The target is an IPExxxVDY family protein from Bacteroidota: MGGRQTMKTNFKIISFTELEFNGIELDLHNNYEFVYCKTEISAHQISLYFRKSNRDWAIHAAYQNLCFVLSNYTFLKQIDANPELIEDDFCLSGITFLDSDFRENNYGLMDRTLPNESDDIIFSFESDRVIRVNCETVTLIGDLINET

The starting binder is a nanobody (VHH): DVQLVESGGGLVQPGGSLRLSCAASGFTFSSYIMGWFRQAPGKEREFIGAISRSGFFIYYAISERGRFTISRDNSKNTLYLQMNSLRPEDTAVYYCAAGSRPKGSPYLRSSYKYWGQGTLVTVSS

A model of the two together, with the target as the first chain:
Amino acid sequence: MGGRQTMKTNFKIISFTELEFNGIELDLHNNYEFVYCKTEISAHQISLYFRKSNRDWAIHAAYQNLCFVLSNYTFLKQIDANPELIEDDFCLSGITFLDSDFRENNYGLMDRTLPNESDDIIFSFESDRVIRVNCETVTLIGDLINET
Amino acid sequence: DVQLVESGGGLVQPGGSLRLSCAASGFTFSSYIMGWFRQAPGKEREFIGAISRSGFFIYYAISERGRFTISRDNSKNTLYLQMNSLRPEDTAVYYCAAGSRPKGSPYLRSSYKYWGQGTLVTVSS
């Protein structure tokens, strides 16, 4: 049953690190920093939290906080950060979709805008961290800056 | 003195294979993401792929369809491009490039600080 579905997303991947969400282009590599991942095993849910970077080039980022909620996962693979690169664990290096038939491979990644049937979503980090998931939905949630 | 020197280009028949090398010096090679680009006559420089600092992630342009393999050997300060099933449309000057982090995306030319002079690959009968 698992892996024979197409994930539903509320965003599109423009490139390995850029997304289109709610008509806004987001640069997750340069303008956001990974904070942590929360895995709720009994709920089959994984959440990835990002926060707007304090770097000068991120001054006009649209959201203060972003969270990817991955619901009803049927596959989860995590590779911990390389200790020699741990200081870069905050930096996303790519988001992509990859056919579930290649779960045993090294991480040769291709640019893909939307998931195909049986694709996994892969979050890759500059620390060599991997979070790879097959799930029913991937929902991006964001809080717009200066809405009040 | 930063240098990136590509080698291994040449004339090859359609369906053939070539392995390109890029020898790096003058910087800490293992601290840089490395990329391969190519430029055919009359065209803009095109992204082929990039490889992370440790070599753990490799980002390929979708157009390559698994014909090309990128690798690096950090102990030899060398980047590689293995090209198989070559076609006449692969004829181009091939460039290696080095980019620092965290700035930039691996597919963008502007993310790369250092560039080689290029090596010519000609695929012809």
């Amino acid at each position: 049953m698992g892996g024979r579905q197409t994930m539903k997303t509320n965003f599109k991947i423009i490139s390995f690190t850029e997304l289109e969400f709610n008509g806004i282009e987001l640069d997750l590599h340069n303008n956001y920093e990974f904070v942590y991942c929360k895995t709720e095993i009994s709920a089959h849910q994984i959440s990835l939290y990002f926060r707007k970077s304090n770097r000068d080039w991120a001054i006009h980022a649209a959201y203060q906080n972003l969270c990817f909620v991955l619901s009803n996962y049927t596959f989860l693979k995590q590779i911990d950060a390389n200790p020699e690169l741990i200081e870069d664990d905050f930096c996303l290096s790519g988001i992509t979709f990859l056919d579930s038939d290649f779960r045993e491979n090294n991480y040769g990644l291709m640019d893909r805008t939307l998931p195909n049937e049986s694709d996994d979503i892969i979050f890759s980090f500059e620390s060599d961290r991997v979070i790879r998931v097959n799930c029913e939905t991937v929902t991006l949630i964001g809080d717009l800056i200066n809405e009040t | 003195d930063v240098q990136l020197v590509e080698s291994g280009g040449g004339l090859v028949q359609p369906g053939g294979s070539l392995r390109l090398s890029c020898a790096a010096s003058g910087f800490t090679f293992s601290s840089y993401i490395m990329g391969w680009f190519r430029q055919a006559p009359g065209k803009e420089r095109e992204f082929i792929g990039a490889i992370s600092r440790s070599g753990f992630f490799i980002y390929y342009a979708i157009s390559e369809r698994g014909r090309f393999t990128i690798s690096r050997d950090n102990s030899k300060n060398t980047l590689y491009l293995q090209m198989n099933s070559l076609r006449p449309e692969d004829t181009a000057v091939y460039y290696c490039a080095a980019g620092s982090r965290p700035k930039g995306s691996p597919y963008l030319r502007s993310s790369y600080k250092y560039w080689g002079q290029g090596t010519l690959v000609t695929v012809s009968s």

The site combines target strands with neighbouring loops. In the binder's CDR2 region, Ile58 and Tyr60 pair backbone to backbone with the target strand at Tyr107 to Leu109, while binder Phe56 and Phe57 lie against target Tyr107, Asp128 and Val130. CDR3 reaches target Ser15, His29, Asn30, Trp57 and Asp88.

All structures and binding outcomes here are computed predictions, not laboratory measurements. Residues are numbered sequentially along each chain, without an antibody scheme. Each mutant is made from, and compared with, the best design so far, called the incumbent.

## Mutant 1

What does F57Q + R101I + G104Q do?

Result: Predicted binding is greatly reduced. Binder Gln57 hydrogen-bonds to target Ser93 and Phe125 but lacks the phenylalanine's packing against target Tyr107, Asp128 and Val130. Binder Ile101 cannot keep the salt bridge to target Asp88, and Gln104 loses the backbone hydrogen bonds to target His29 and Asn30. The new polar contacts apparently fail to offset these losses.

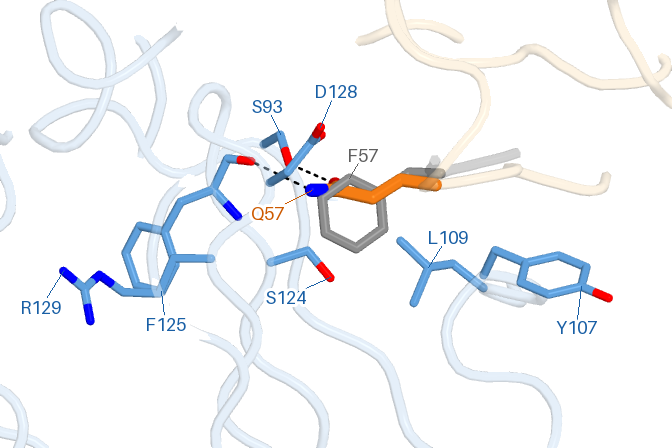
F57Q beside target Ser93, Tyr107, Ser124 and Phe125, with the old side chain gray, the new one orange and target residues blue. The close-ups each come from a single predicted structure, whose polar contacts are dashed; the text follows the consensus of the predictions, so the two can differ.

## Mutant 2

How does F56L + I58R fare?

Result: It reduces predicted binding. Binder Leu56 still meets target Asp128 but no longer Ile79, Tyr107 or Val130, suggesting that leucine covers this largely hydrophobic patch less well than a ring. Binder Arg58 keeps the strand pairing, which uses only backbone atoms.

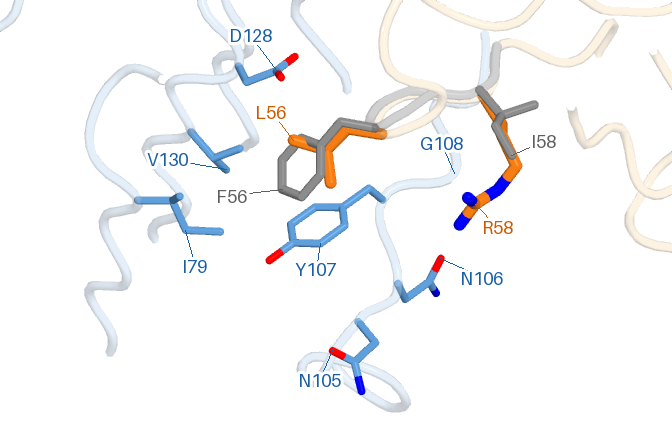
F56L and I58R near target Ile79, Tyr107, Asp128 and Val130.

## Mutant 3

What follows from F56N + R101S + S105H?

Result: Predicted binding is sharply reduced. The binder cannot be placed reliably, so its new contacts are unknown. The edits remove a ring on the hydrophobic patch, an arginine paired with target Asp88 and a serine bonded to target Thr17. Any of these could matter.

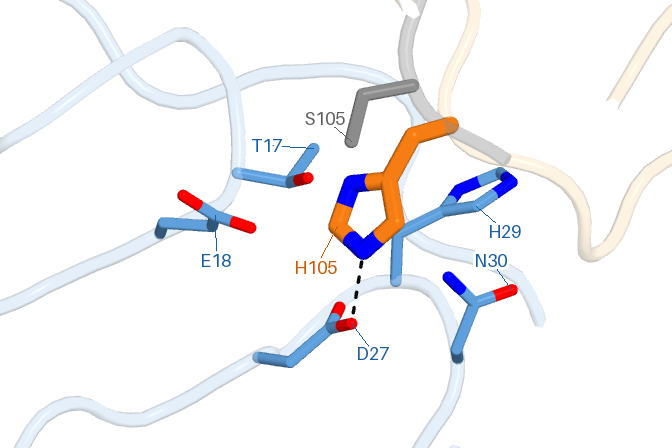
S105H near target Thr17, Glu18, His29 and Asn30.

## Mutant 4

What happens with F56V + F57R?

Result: There is a large reduction in predicted binding, and the modelled pose is uncertain. Both binder rings that lay against target Tyr107 and Val130 are gone. A short side chain and a charged one plausibly replace that packing poorly.

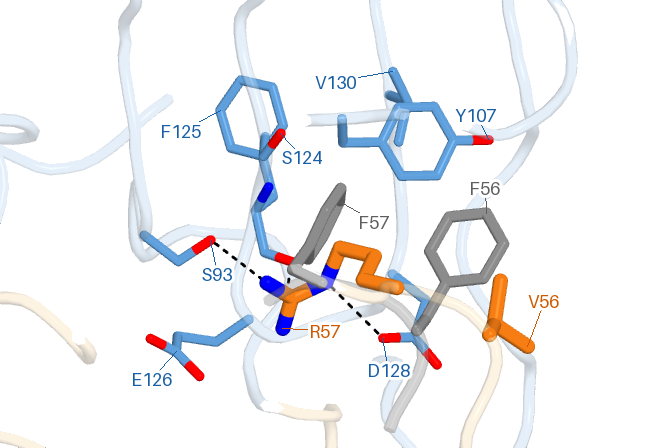
F56V and F57R with target Tyr107, Ser124, Asp128 and Val130.

## Mutant 5

How does I33V + I58T compare?

Result: Predicted binding is improved, and both edits pass into the new incumbent. In CDR1, binder Val33 grazes target Glu126, where isoleucine had no lasting contact. Binder Thr58, branched like isoleucine and well suited to strands, keeps the backbone bonds to target Tyr107 and Leu109. Elsewhere, binder Ile62 gains packing with target Met110, while binder Tyr107 loses its hydrogen bond to target Ser15. These small shifts do not clearly explain the gain.

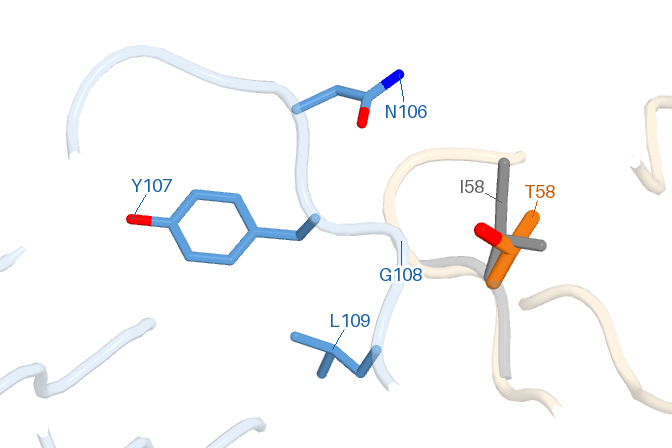
I58T alongside target Asn106, Tyr107, Gly108 and Leu109.

## Mutant 6

What is the effect of Y59L + R101N + P106L?

Result: Predicted binding is strongly reduced, with no dependable pose to inspect. In the incumbent, binder Tyr59 rests against target Phe16, Ser93 and Leu109 and hydrogen-bonds to Ser93 and Ser124, whereas binder Arg101 and Pro106 have no stable contacts. Losing the tyrosine's ring and hydroxyl is the likeliest cause, though it is not isolated.

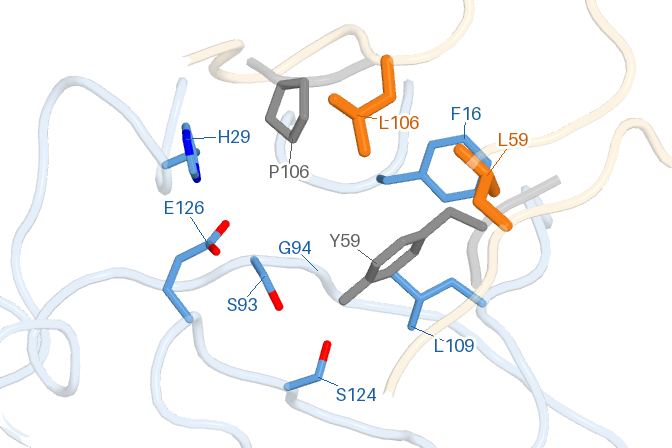
Y59L and P106L among target Phe16, Ser93, Leu109 and Ser124.

## Mutant 7

What does F57I + G104Y bring?

Result: The pair greatly reduces predicted binding. Binder Ile57 retains target Ser124 and Val130 but loses Tyr107 and Asp128, and binder Phe56 also parts from target Tyr107. Binder Tyr104 only brushes target His29, Asn30 and Glu126, without glycine's backbone bond to His29. Both binder loops appear less well seated in this combination.

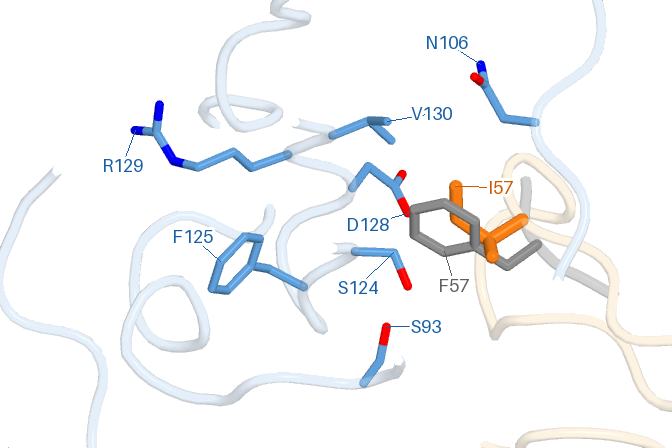
F57I near target Ser124, Asp128 and Val130.

## Mutant 8

How does K103Y + P106M perform?

Result: Predicted binding is improved, making this mutant the incumbent. Binder Lys103 only skimmed target Asn30, but its replacement tyrosine packs against target Trp57. Binder Met106 reaches target Phe16, where proline had no steady partner. Covering these aromatic side chains probably helps, although binder Tyr107 also gains hydrogen bonds to target Ser15 and Glu18.

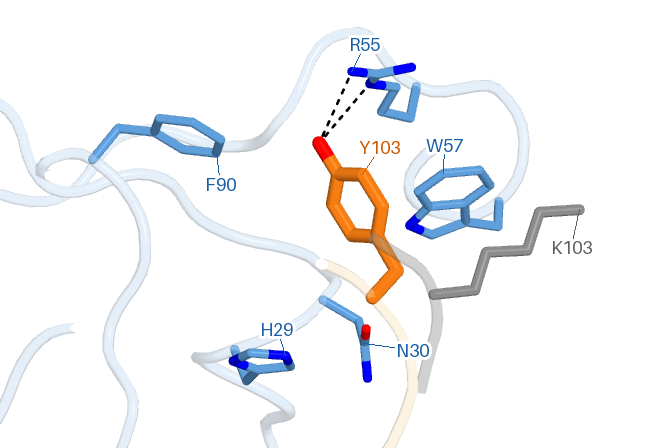
K103Y beside target Asn30, Trp57 and Phe90.

## Mutant 9

What comes of Y103D + Y107E?

Result: Predicted binding is reduced. Binder Asp103 gives up the packing against target Trp57. Binder Glu107 holds on to target Ser15 but loses the hydrogen bond to Glu18. Besides removing two rings, the edits add negative charge at an acidic site, which is probably unfavorable.

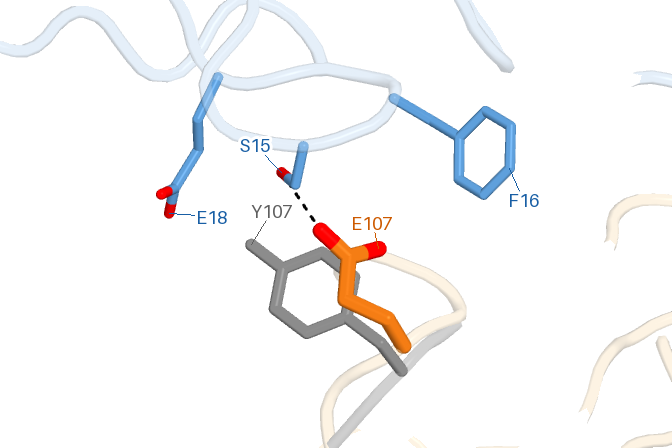
Y107E with target Ser15, Phe16 and Glu18.

## Mutant 10

Does R101K + G104A change anything?

Result: It reduces predicted binding. In this incumbent, binder Arg101 forms a salt bridge with target Glu126. Lysine keeps the charge but finds no lasting partner, hinting that arginine's broad, multiply bonding tip matters. Binder Ala104 may also contribute, as the backbone bond there moves from target Asn30 to His29.

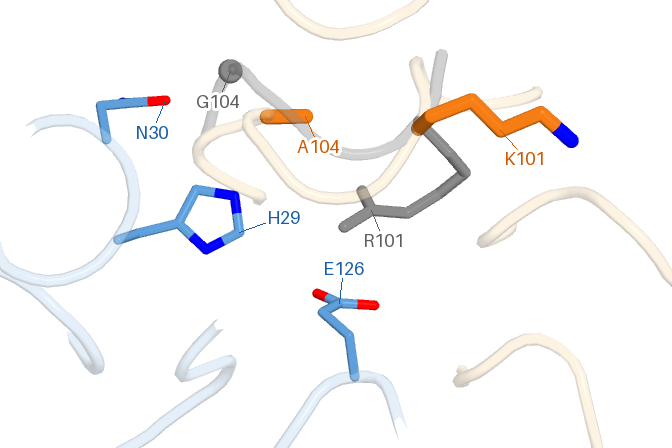
R101K and G104A near target His29, Asn30 and Glu126.

## Mutant 11

Where does F56W + P102H lead?

Result: Predicted binding is greatly reduced. Binder Trp56 keeps target Ile79 and Asp128 and bonds to the latter's backbone, but loses target Tyr107 and Val130. Binder His102 preserves the backbone bond to target His29 and adds a hydrogen bond to Asp88. The larger ring at 56 may fit the patch too poorly for extra hydrogen bonds to compensate.

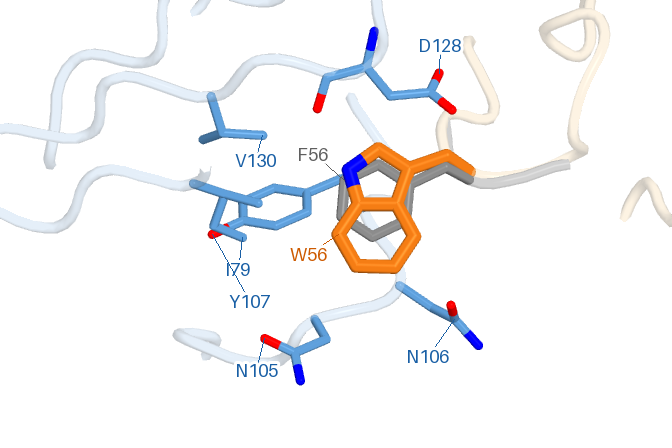
F56W among target Ile79, Tyr107, Asp128 and Val130.

## Mutant 12

How does F57N + Y59H + P102L turn out?

Result: Predicted binding is much reduced. Binder Asn57 makes only glancing contacts where phenylalanine packed, and His59 keeps target Phe16 but loses Leu109 and Ser124. Binder Leu102 trades the backbone bond to target His29 for contact with Asp88. Binder Thr58 also loses its strand pairing, suggesting that the flanking side chains help hold it in place.

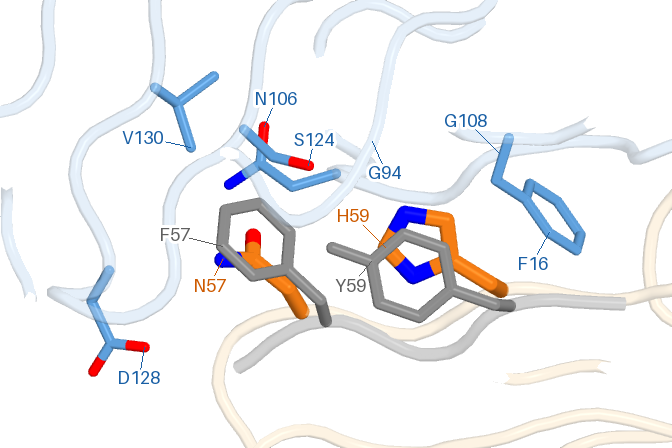
F57N and Y59H near target Phe16, Ser124, Asp128 and Val130.

## Mutant 13

What happens with F57I + P102Y + G104Y?

Result: Predicted binding is improved, and all three edits join the incumbent. Binder Tyr102 gives up proline's backbone bond to target His29, but packs against Asp88 and Phe90 and hydrogen-bonds to Asp88. Binder Ile57 lies on target Tyr107 and Leu109, leaving Ser124, Asp128 and Val130. Binder Tyr104 keeps the backbone bond to target Asn30.

F57I + G104Y greatly reduced predicted binding in mutant 7, so context matters. Binder Tyr102 may make the difference, but Tyr103 and Met106 were also absent then.

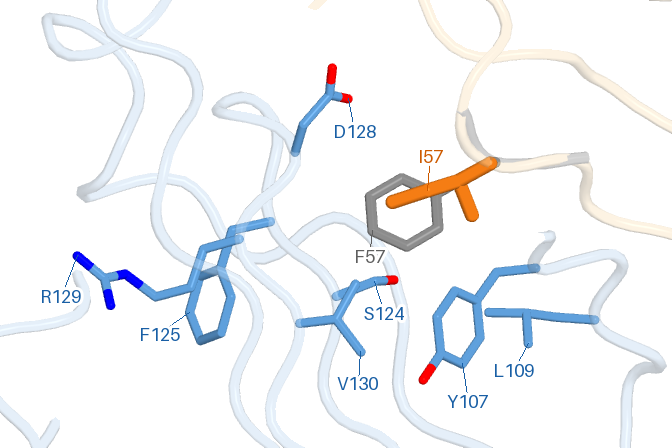
F57I with target Tyr107, Leu109, Ser124 and Val130.

## Mutant 14

What is the effect of S54H + T58W?

Result: Predicted binding is sharply reduced, and no reliable pose emerges. In the incumbent, binder Ser54 hydrogen-bonds to target Asp128 and binder Thr58 pairs with the target strand. Bulky rings might disturb either contact, although the long, flexible arginine at 58 preserved the pairing in mutant 2.

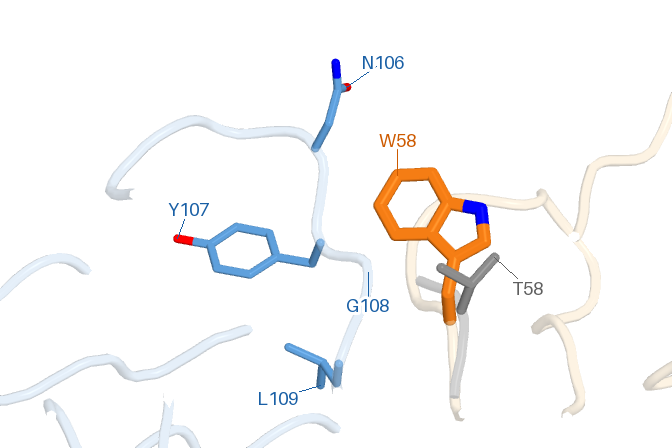
T58W, overlaid on the incumbent's pose, beside target Asn106, Tyr107, Gly108 and Leu109.

## Mutant 15

How does R101S + Y107E fare?

Result: These edits greatly reduce predicted binding. Binder Ser101 keeps the backbone bond to target His29 but lacks arginine's salt bridges to Glu87 and Asp88. Binder Glu107 loses tyrosine's packing and hydrogen bond with target Asp111 and only grazes Ser15 and Phe16. Both edits make the binder more negative, which likely suits this acidic surface poorly.

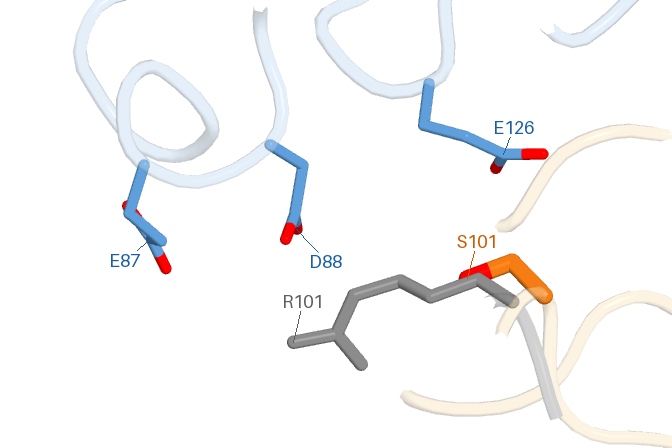
R101S near target Glu87, Asp88 and Glu126.

## The final design

Mutant 13 is the best design overall: DVQLVESGGGLVQPGGSLRLSCAASGFTFSSYVMGWFRQAPGKEREFIGAISRSGFITYYAISERGRFTISRDNSKNTLYLQMNSLRPEDTAVYYCAAGSRYYYSMYLRSSYKYWGQGTLVTVSS

It carries I33V + F57I + I58T + P102Y + K103Y + G104Y + P106M. Its predicted binding is greatly improved over the start, and its interface is modelled with confidence.

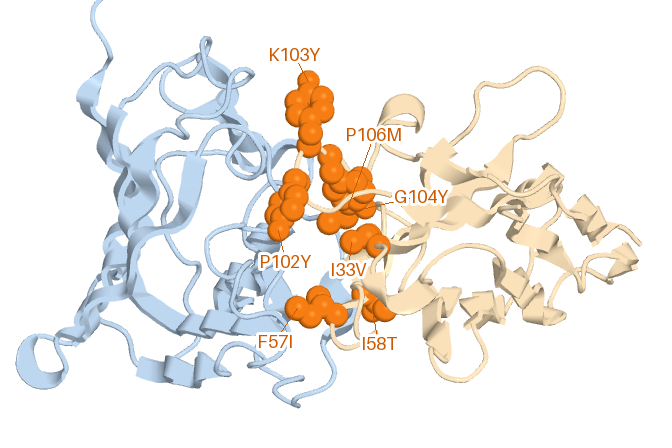
The final complex, with the target pale blue, the binder pale orange and side chains that differ from the start as orange spheres.

## What this target wants

Every mutant combines edits, so preferences at single positions are inferences. Around CDR2, the predictions favor backbone pairing through binder Thr58 and Tyr60, supported by hydrophobic side chains: phenylalanine at 56, phenylalanine or, in a suitable context, isoleucine at 57, and tyrosine at 59. Binder Arg53 and Ser54 supply polar partners for target Asp88 and Asp128.

In CDR3, they favor arginine at 101 near the target's acidic loops, and large side chains over its aromatic residues: binder Tyr102 on target Phe90, binder Tyr103 on target Trp57, and binder Met106 on target Phe16. Binder Tyr107 offers both packing and hydrogen bonding. Position 104 works through its backbone and accepts tyrosine only in some settings.

The predictions disfavor combinations that replace binder Phe56, Tyr59 or Arg101, even with similar residues. They also argue against polar side chains at 57, acidic ones at 103 or 107, and bulky rings at 54 and 58 together.